The target was a DUF1800 domain-containing protein from a Flavobacteriales bacterium, and the sequence used may be only one domain of it. The binder was an 81-residue minibinder, which met the target mainly through its second, third and fourth helices and the loop between the third and fourth. Structures and outcomes alike were computed, not measured: the effect of each change was worked out by comparing how a structure prediction model scored the interfaces.

Target sequence: MALIVLLLVAPGCRPEPDVSFELQGLEVTPGFATKDRLKTNEQWVAIVHTNLFQAGMPANDLYNAARVFESIGDQSIAREVLLSNFFNQPDLDLLTREEMLEDLDAFIDETYLRFYTRFPTQAERTFVREFVLNNPGMTPELVYMSFSLSDEYRYY

Starting design: DKEEEEFVKIIRERIDELENFSFEELTKIILELSNIVSEKYKLNENEQQKLLVKILAYPFSDEDFKKALISIIKSLLKALE

Modelled complex:
Amino acid sequence: MALIVLLLVAPGCRPEPDVSFELQGLEVTPGFATKDRLKTNEQWVAIVHTNLFQAGMPANDLYNAARVFESIGDQSIAREVLLSNFFNQPDLDLLTREEMLEDLDAFIDETYLRFYTRFPTQAERTFVREFVLNNPGMTPELVYMSFSLSDEYRYY
Amino acid sequence: DKEEEEFVKIIRERIDELENFSFEELTKIILELSNIVSEKYKLNENEQQKLLVKILAYPFSDEDFKKALISIIKSLLKALE
Repeated sequence: MALIVLLLVAPGCRPEPDVSFELQGLEVTPGFATKDRLKTNEQWVAIVHTNLFQAGMPANDLYNAARVFESIGDQSIAREVLLSNFFNQPDLDLLTREEMLEDLDAFIDETYLRFYTRFPTQAERTFVREFVLNNPGMTPELVYMSFSLSDEYRYY
Repeated sequence: DKEEEEFVKIIRERIDELENFSFEELTKIILELSNIVSEKYKLNENEQQKLLVKILAYPFSDEDFKKALISIIKSLLKALE
């Protein structure tokens, strides 16, 4: 909602709103490489749940979560709604920002391994480190939200 | 603000030079431009956090990472037109 609200502040015959964040989700030709396949809605929900809670999602809850995508229609909004629901659950045990900062590089490495199954490059580590250090509002929750919504996470 | 307008002007004039900037420098430019966008559109704390989440989410692909950071800078500059 926030980015949509931001764009709505400038109505009328203005140039096309800045949508580079949405348009630059680059897709390689799907029929060429199997690694380029998009996660289904059920796959994404199940994998996100496992990455956040380190536990499998009950099948009935998974079914109901997948139906949220059908009810809302806009997949980006549906993902945000489901993530908000996950982060509000009381059994989610996240570090505080203070705990994250005790060894920020270790937190970044673990986050890449958890979400991307790889280590960050030095450039990526530098970007995430500086981004977190210079934005006091960036918590482990918001970092995980960013990784869950990223284009890399949406593909196999 | 006159200082913010001057910063935005300088980055626009040097847009072809951004490939020569370090990742740390590009990151700091992104942070400053995101703050200026937040002020222009009077974003509340939740809206600003969502902007930051989207910026952080964007560049993690198989593509050239510096090119991704430069694309973020271009998007923020366009939002300030």

The target's site was largely greasy, built around F127 and F131 with L142, V143, M145 and F147 nearby, and it had acidic residues among and around these, including E80, E130, D151 and E152. In the starting model, binder helix 2 laid F23 against target A123, T27 against F127 and E130, and L31 against F131 and N134. Binder helix 3 supplied the broadest contact: L52, V53, I55, L56 and A57 covered target residues from F127 to S150, and the backbone of V53 hydrogen-bonded to S146. In the loop that followed, binder P59 met target F127, while F60 sat among Y112, Y116 and F147. On helix 4, binder F65 touched A123, E124 and F127, and L69 also rested on F127. One feature looked awkward: binder E24 lay close to target E130, two negative charges side by side.

The first variant carried a single change, I72→L, near the middle of binder helix 4. It was a predicted gain, and L72 was carried forward into the parent. I72 had made no steady contact with the target, and L72 only grazed target L26 and F127. The binder also shifted, and its I30 came to rest on F127. Isoleucine and leucine are equally greasy and similar in size, so the gain may owe more to the shift than to L72's own slight contact.

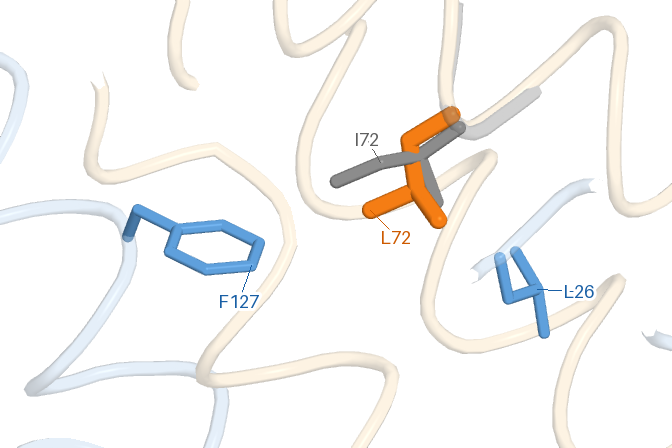
Close-up of I72→L, with the old side chain in gray, the new one in orange and target residues L26 and F127 in blue. Here and below, any dashes link polar atoms that lie close in one sampled model; a bond that most other predictions lack is treated as absent in the text.

The next variant combined K54→M and L56→Y on helix 3 with F65→L on helix 4. The modelled interface deteriorated severely, and the parent was kept. In the parent, K54 lightly touched target E27 and E80, L56 was buried among F127, V128, F131, V143 and S146, and F65 covered A123, E124 and F127. With all three changed, the model no longer placed the binder reliably, so there were no new contacts to compare. The variant lost a positive charge near acids and altered two greasy contacts at once, and the loss cannot be assigned to any one of them.

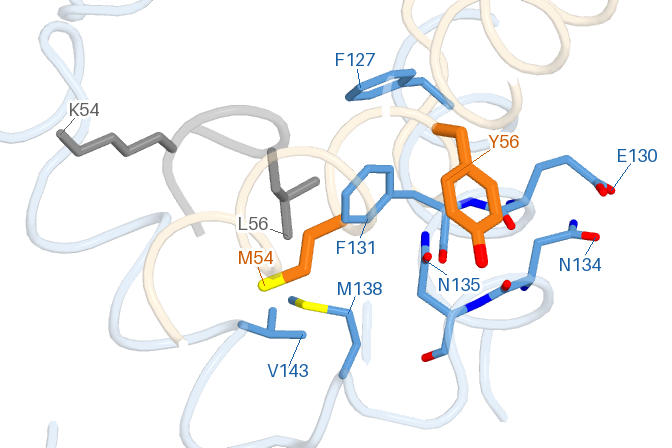
Close-up of L56→Y and K54→M, with target residues F127, E130, F131, N134, N135, M138 and V143.

D62→M altered the loop before helix 4. Made alone, it was predicted to be very damaging, and D62 stayed. The aspartate had rested against target F32 and T34; the methionine only brushed F32. Nearby, the backbone of binder F60 lost its hydrogen bond with the backbone of target E152. A plausible reading is that a greasy, uncharged side chain suited this polar loop edge poorly.

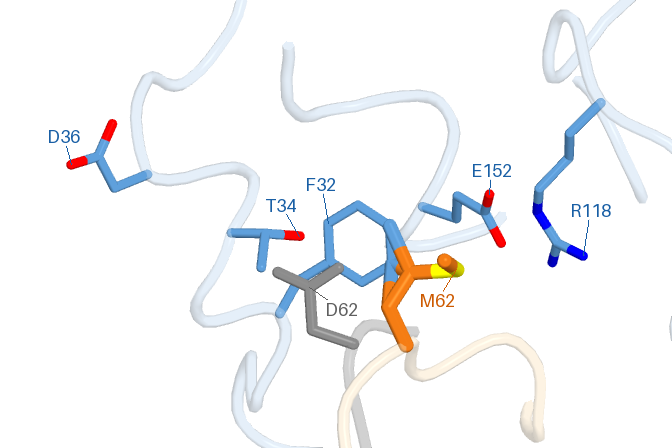
Close-up of D62→M, with target residues F32, T34, D36, R118 and E152.

I30→M, on helix 2, changed the residue that rested on target F127. The predicted loss was large, and the parent was unchanged. M30 still touched F127, but the binder moved around it. T27 lost F127 and E130, and P59 lost F127, while F23 gained T126 and F127 and D62 gained T121. Methionine is longer and more flexible than isoleucine, which may have disturbed the packing here even though the contact itself survived.

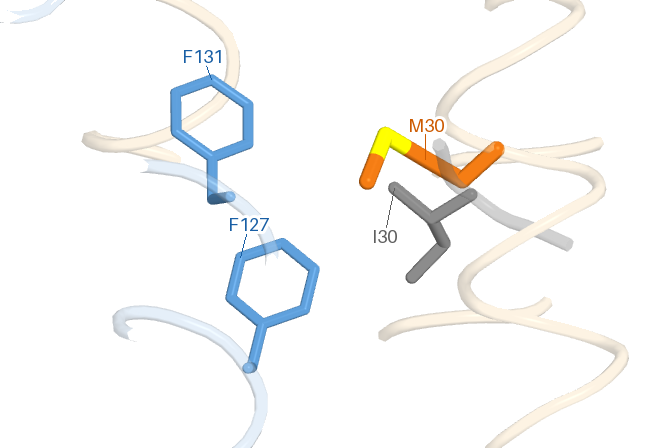
Close-up of I30→M, with target residues F127 and F131.

A79→N lay near the end of helix 4, at the rim of the interface. It was predicted to be tolerated, with no clear change, and was not carried forward. A79 had only grazed target E22. N79 rested on L23, and its side chain hydrogen-bonded to the backbone of Q24, while binder Y41 gained a contact with F21. The added contacts brought no clear predicted benefit, perhaps because a polar side chain at an exposed rim also gives up contact with water.

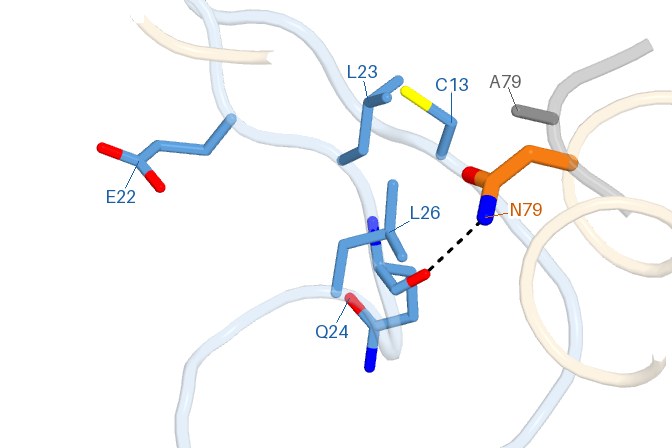
Close-up of A79→N, with target residues C13, E22, L23, Q24 and L26.

Three changes came together in the following variant: V37→A and Y41→R on helix 2, and L51→A on helix 3. Together they produced a large predicted loss, and none was kept. V37 had no steady contact with the target, Y41 lightly touched V19, and L51 lightly touched L23. The model found no dependable placement for the changed binder. Those slight contacts do not explain so large an effect; shrinking two greasy residues may have weakened the binder's own packing, but the variant could not separate the three changes.

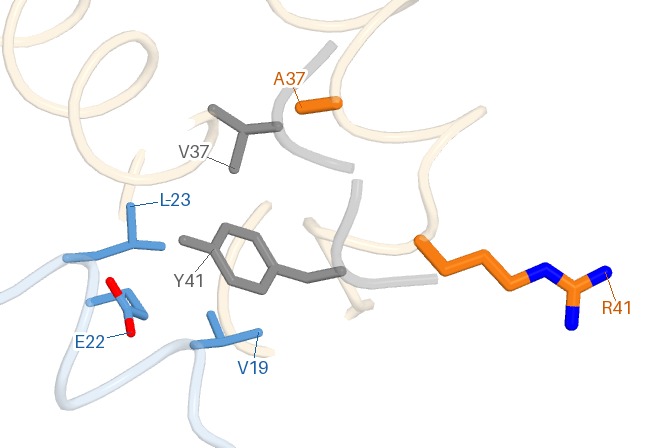
Close-up of Y41→R and V37→A, with target residues V19, E22 and L23.

Another triple variant joined N35→Q on helix 2, K50→R on helix 3 and D62→R in the loop. This set was predicted to be advantageous, and all three changes entered the parent. Q35, like N35, made no steady contact. K50 had made none either, whereas R50 formed a salt bridge with target E80. R62 gave up the contacts of D62 with F32 and T34, but its side chain hydrogen-bonded to the backbone of K35 and it packed against Y155. The binder shifted as well. Positive charge suits a neighbourhood containing E80, which may account for part of the gain, though no variant tested the three changes separately.

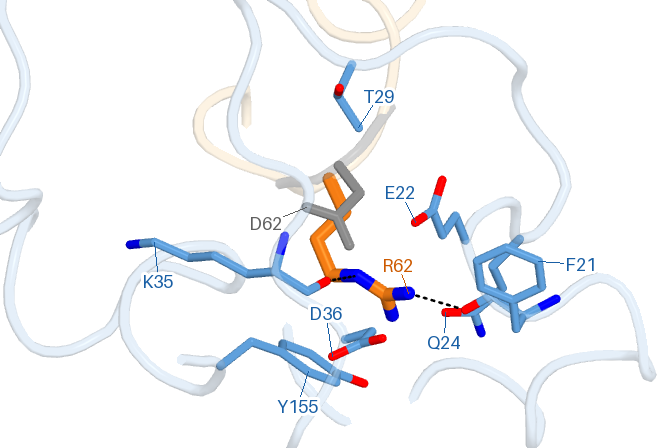
Close-up of D62→R, with target residues F21, E22, Q24, T29, K35, D36 and Y155.

L56→M returned to the centre of helix 3. The modelled interface neither improved nor deteriorated clearly, and L56 was retained. Leucine had packed against target F127, F131, V143 and S146. Methionine kept the last three, exchanged F127 for M138, and accompanied a switch by binder F60 from Y112 to S150. Both side chains are greasy and unbranched next to the backbone, which may be why this pocket accepted either.

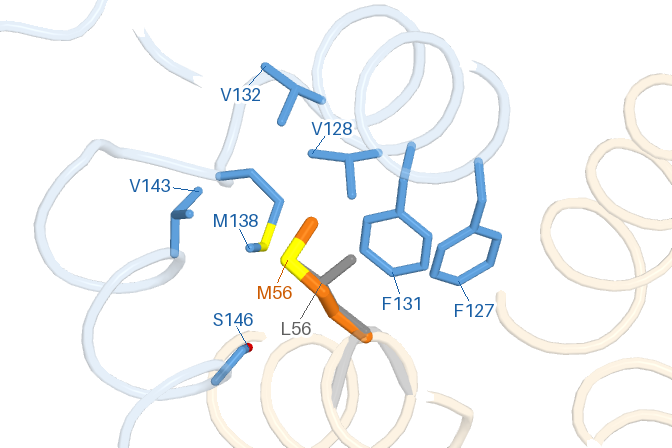
Close-up of L56→M, with target residues F127, V128, F131, V132, M138, V143 and S146.

The next variant combined I30→L on helix 2, L56→I on helix 3 and E63→P at the loop. It was a large predicted loss, and the parent stood. L30 only skimmed F127, where I30 had packed firmly. I56 kept F127, F131 and S146 but traded V143 for M138, and P63 packed on G31 where E63 had lightly touched T29 and P30. Around them the pose shifted: V53 lost L142 and its backbone hydrogen bond to S146, F60 lost its backbone bond with D151, and binder E24 again came near target E130. L51 gained L23 and R62 a hydrogen bond to the backbone of E27, evidently without compensating. The reshaped greasy residues may have unsettled the fit, but no single change can be blamed.

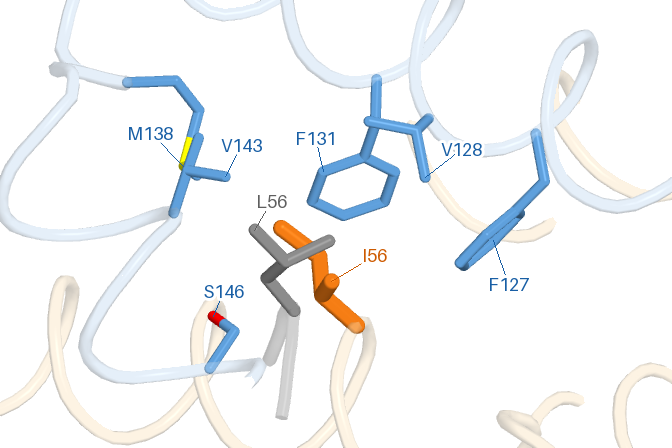
Close-up of L56→I, with target residues F127, V128, F131, M138, V143 and S146.

L69→F, on helix 4, put an aromatic ring where leucine had met target F127. It was predicted to be highly damaging, and L69 stayed. F69 also packed on F127, but the binder shifted, F65 lost its own contact with F127, and the backbone of F60 lost its hydrogen bond with D151, while F60 gained E124. The likeliest cause is size: the larger ring may have needed room that the neighbouring side chains already occupied.

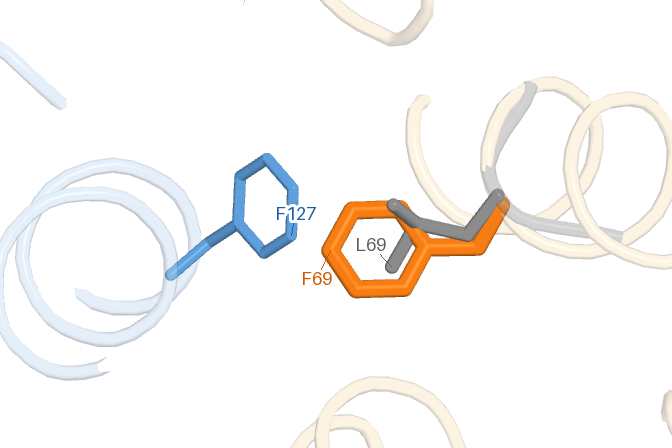
Close-up of L69→F, with target residue F127.

I55→Q tested a polar side chain on helix 3, where isoleucine had packed on target F131. The result was a plain predicted loss, and the parent was not altered. Q55 still touched F131 and no other listed contact changed. The difference probably lies in the quality of the contact, since a polar amide gains less than a greasy side chain from lying against a phenyl ring.

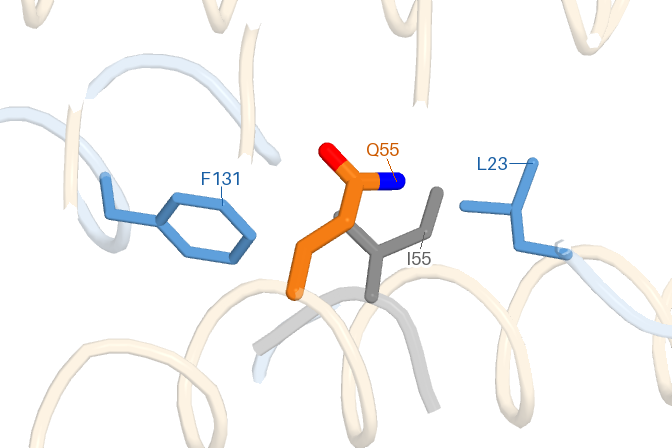
Close-up of I55→Q, with target residues L23 and F131.

L56→Y then appeared by itself. Even alone, it caused a severe predicted loss, so L56 remained. Leucine's contacts with F127, F131, V143 and S146 could not be compared with new ones, because the model gave no trustworthy placement for the variant. Tyrosine is bulkier than leucine and carries a hydroxyl group, a probable mismatch for a greasy pocket that had accepted the slimmer methionine.

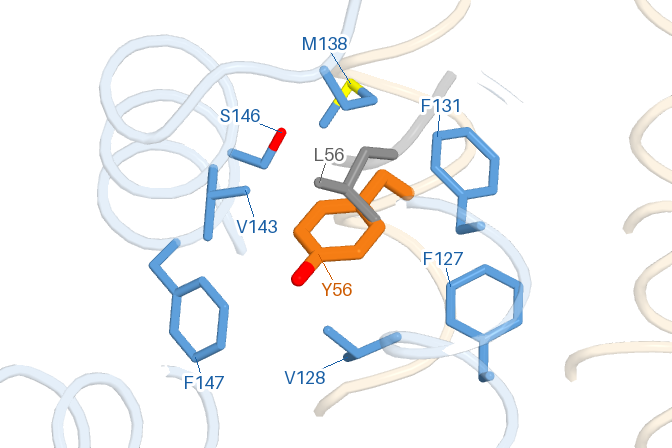
Close-up of L56→Y, with target residues F127, V128, F131, M138, V143, S146 and F147.

In the variant that followed, L52→V and K54→S on helix 3 were joined by F60→L in the loop. The modelled interface deteriorated greatly, and all three changes were dropped. V52 kept L52's contacts with F131, N135 and M138. S54, however, lost the salt bridge that K54 had made with E80 and only grazed L26. L60 kept Y116 and F147 but lost Y112, V128 and the backbone hydrogen bonds with D151 and E152. The pose shifted, with L56 exchanging V143 for M138, A57 losing S150 and R62 losing Y155. Loss of a charge pair and of an aromatic ring both plausibly contributed, in proportions the variant could not reveal.

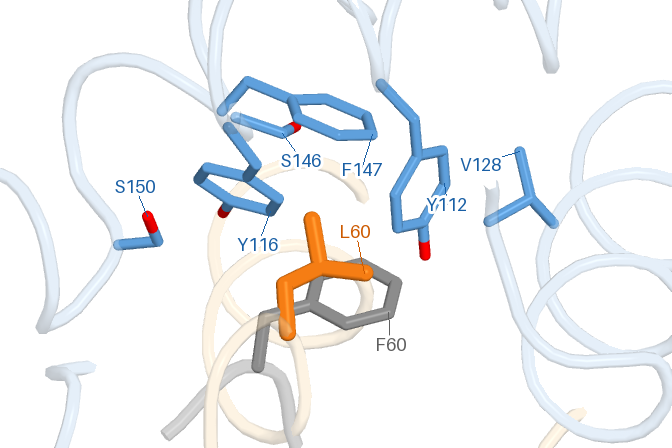
Close-up of F60→L, with target residues Y112, Y116, V128, S146, F147 and S150.

F60→W and R62→M, both in the loop, were combined with K67→N on helix 4. This was again a large predicted loss, and the parent was kept. W60 held on to Y112, Y116 and V128 and added E124 and S150, but lost F147 and the backbone hydrogen bonds with D151 and E152. M62 had no steady contact in place of R62's bond to the backbone of K35 and its packing on Y155. Position 67 touched nothing before or after. Tryptophan's greater size may have displaced the loop, although the loss of R62 could have mattered as much.

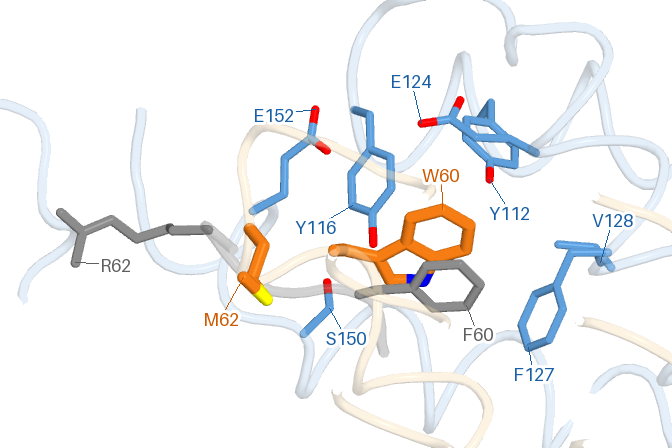
Close-up of F60→W and R62→M, with target residues Y112, Y116, E124, F127, V128, S150 and E152.

F60→E placed an acid at the same loop position, with no other change. It was predicted to be strongly damaging, and F60 was retained. E60 lost Y112, Y116, V128 and F147 along with the backbone bonds to D151 and E152, and instead lay against D151. The binder shifted and R62 lost Y155. Here the inference is simple: a negative charge replaced an aromatic ring and ended up beside another negative charge.

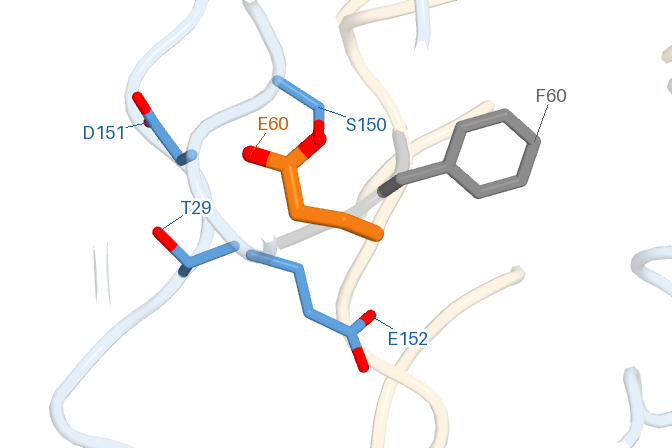
Close-up of F60→E, with target residues T29, S150, D151 and E152.

F23→Y added a hydroxyl group to an aromatic residue on helix 2. It was predicted to be tolerated, making no clear difference, and F23 was kept. Both versions packed on target A123, though the pose shifted somewhat. The ring was preserved, which probably explains the small effect.

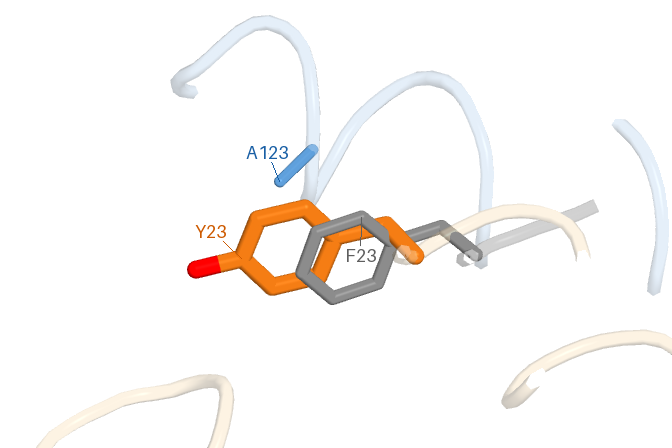
Close-up of F23→Y, with target residue A123.

T27→I, one helical turn further along, replaced a small polar residue with a greasier one. There was no clear predicted gain or loss, and the parent kept T27. I27 held F127 but exchanged E130 for T126, and after a shift R62 also packed on K35. More greasy surface against F127 may have been offset by losing the contact with E130.

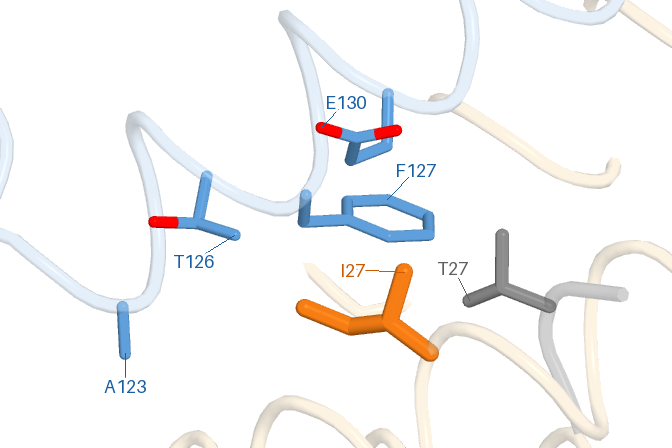
Close-up of T27→I, with target residues A123, T126, F127 and E130.

L52→D put a negative charge on helix 3 where leucine had packed against F131, N135 and M138. The change was predicted to be tolerated at about the parent's level, and L52 stayed. D52 touched the same three residues, the pose shifted, and F60 gained E124. Aspartate would be expected to suit F131 and M138 less well, so the contacts do not explain this result.

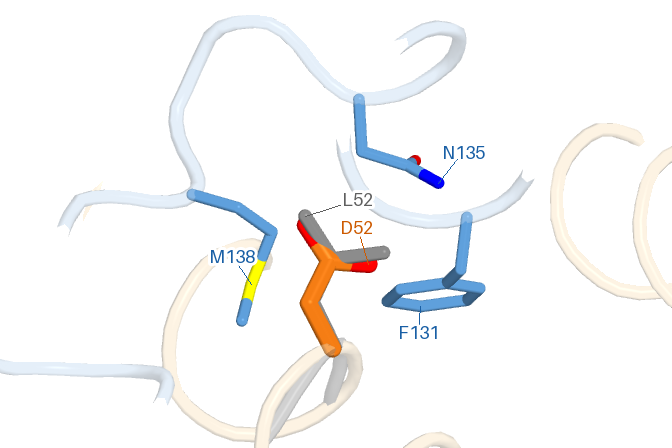
Close-up of L52→D, with target residues F131, N135 and M138.

Y41→I on helix 2 was combined with K67→E and K78→H on helix 4. The set brought a large predicted loss and was not adopted. None of these positions held a steady target contact before or after. The pose shifted and F60 gained S150, but nothing in the contacts accounts for the size of the loss. Removing two lysines did make the binder less positive, a possible handicap beside an acidic target surface, yet the changes were not separated.

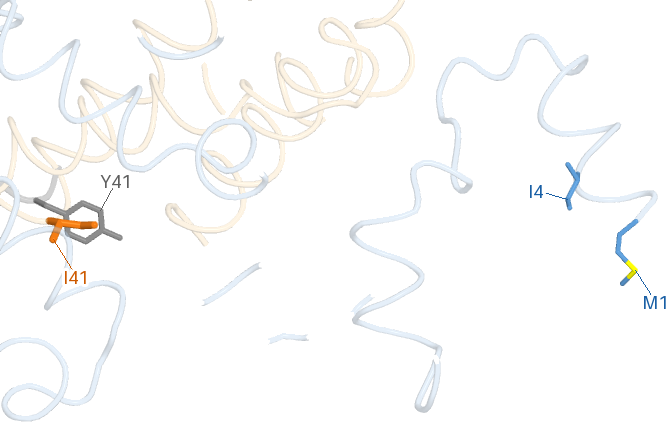
Close-up of Y41→I, with target residues M1 and I4.

The best design overall was therefore the parent with I72→L, N35→Q, K50→R and D62→R. Its modelled interface was predicted to be far better than that of the starting design, and the model placed it with confidence.

Final design: DKEEEEFVKIIRERIDELENFSFEELTKIILELSQIVSEKYKLNENEQQRLLVKILAYPFSREDFKKALISLIKSLLKALE

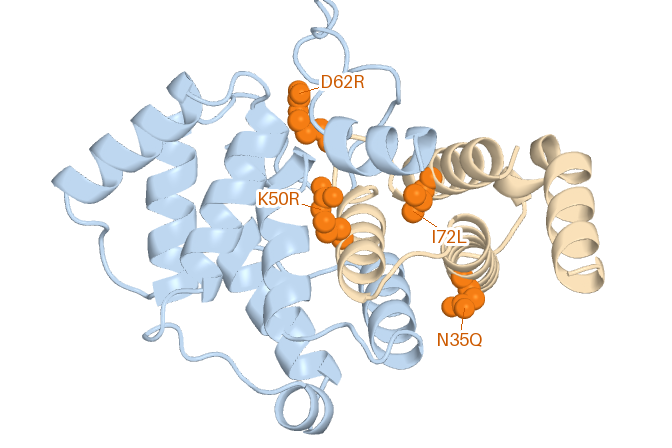
The whole final complex, with the target in pale blue, the binder in pale orange and the side chains that differ from the start as orange spheres.

What did this target want from a binder? The predictions favored a greasy core with a charged rim. At the core, position 56 called for a slim, greasy side chain: leucine or methionine served, whereas tyrosine was badly damaging even alone. Isoleucine there failed only in company, so its own effect is unknown. Position 60 favored phenylalanine among Y112, Y116, V128 and F147, with its backbone bonded to D151 and E152. Glutamate was clearly damaging; leucine and tryptophan fared badly too, but alongside other changes. Against F127, the predictions favored isoleucine at 30 over methionine and leucine at 69 over phenylalanine, so keeping a contact was not enough if the surrounding fit shifted. Position 55 was better greasy than polar.

At the rim, positive charge facing E80 looked favorable, through R50 and K54, and R62 suited the loop near K35 and Y155, though these benefits were never isolated. Methionine at 62 was damaging when it replaced aspartate alone. Positions 23, 27, 52 and 79 were more forgiving of the single changes tried. The predictions therefore advise against bulky or polar intrusions at 56, acids beside D151, and casual changes at positions without contacts, since some sets of these coincided with large, unexplained losses.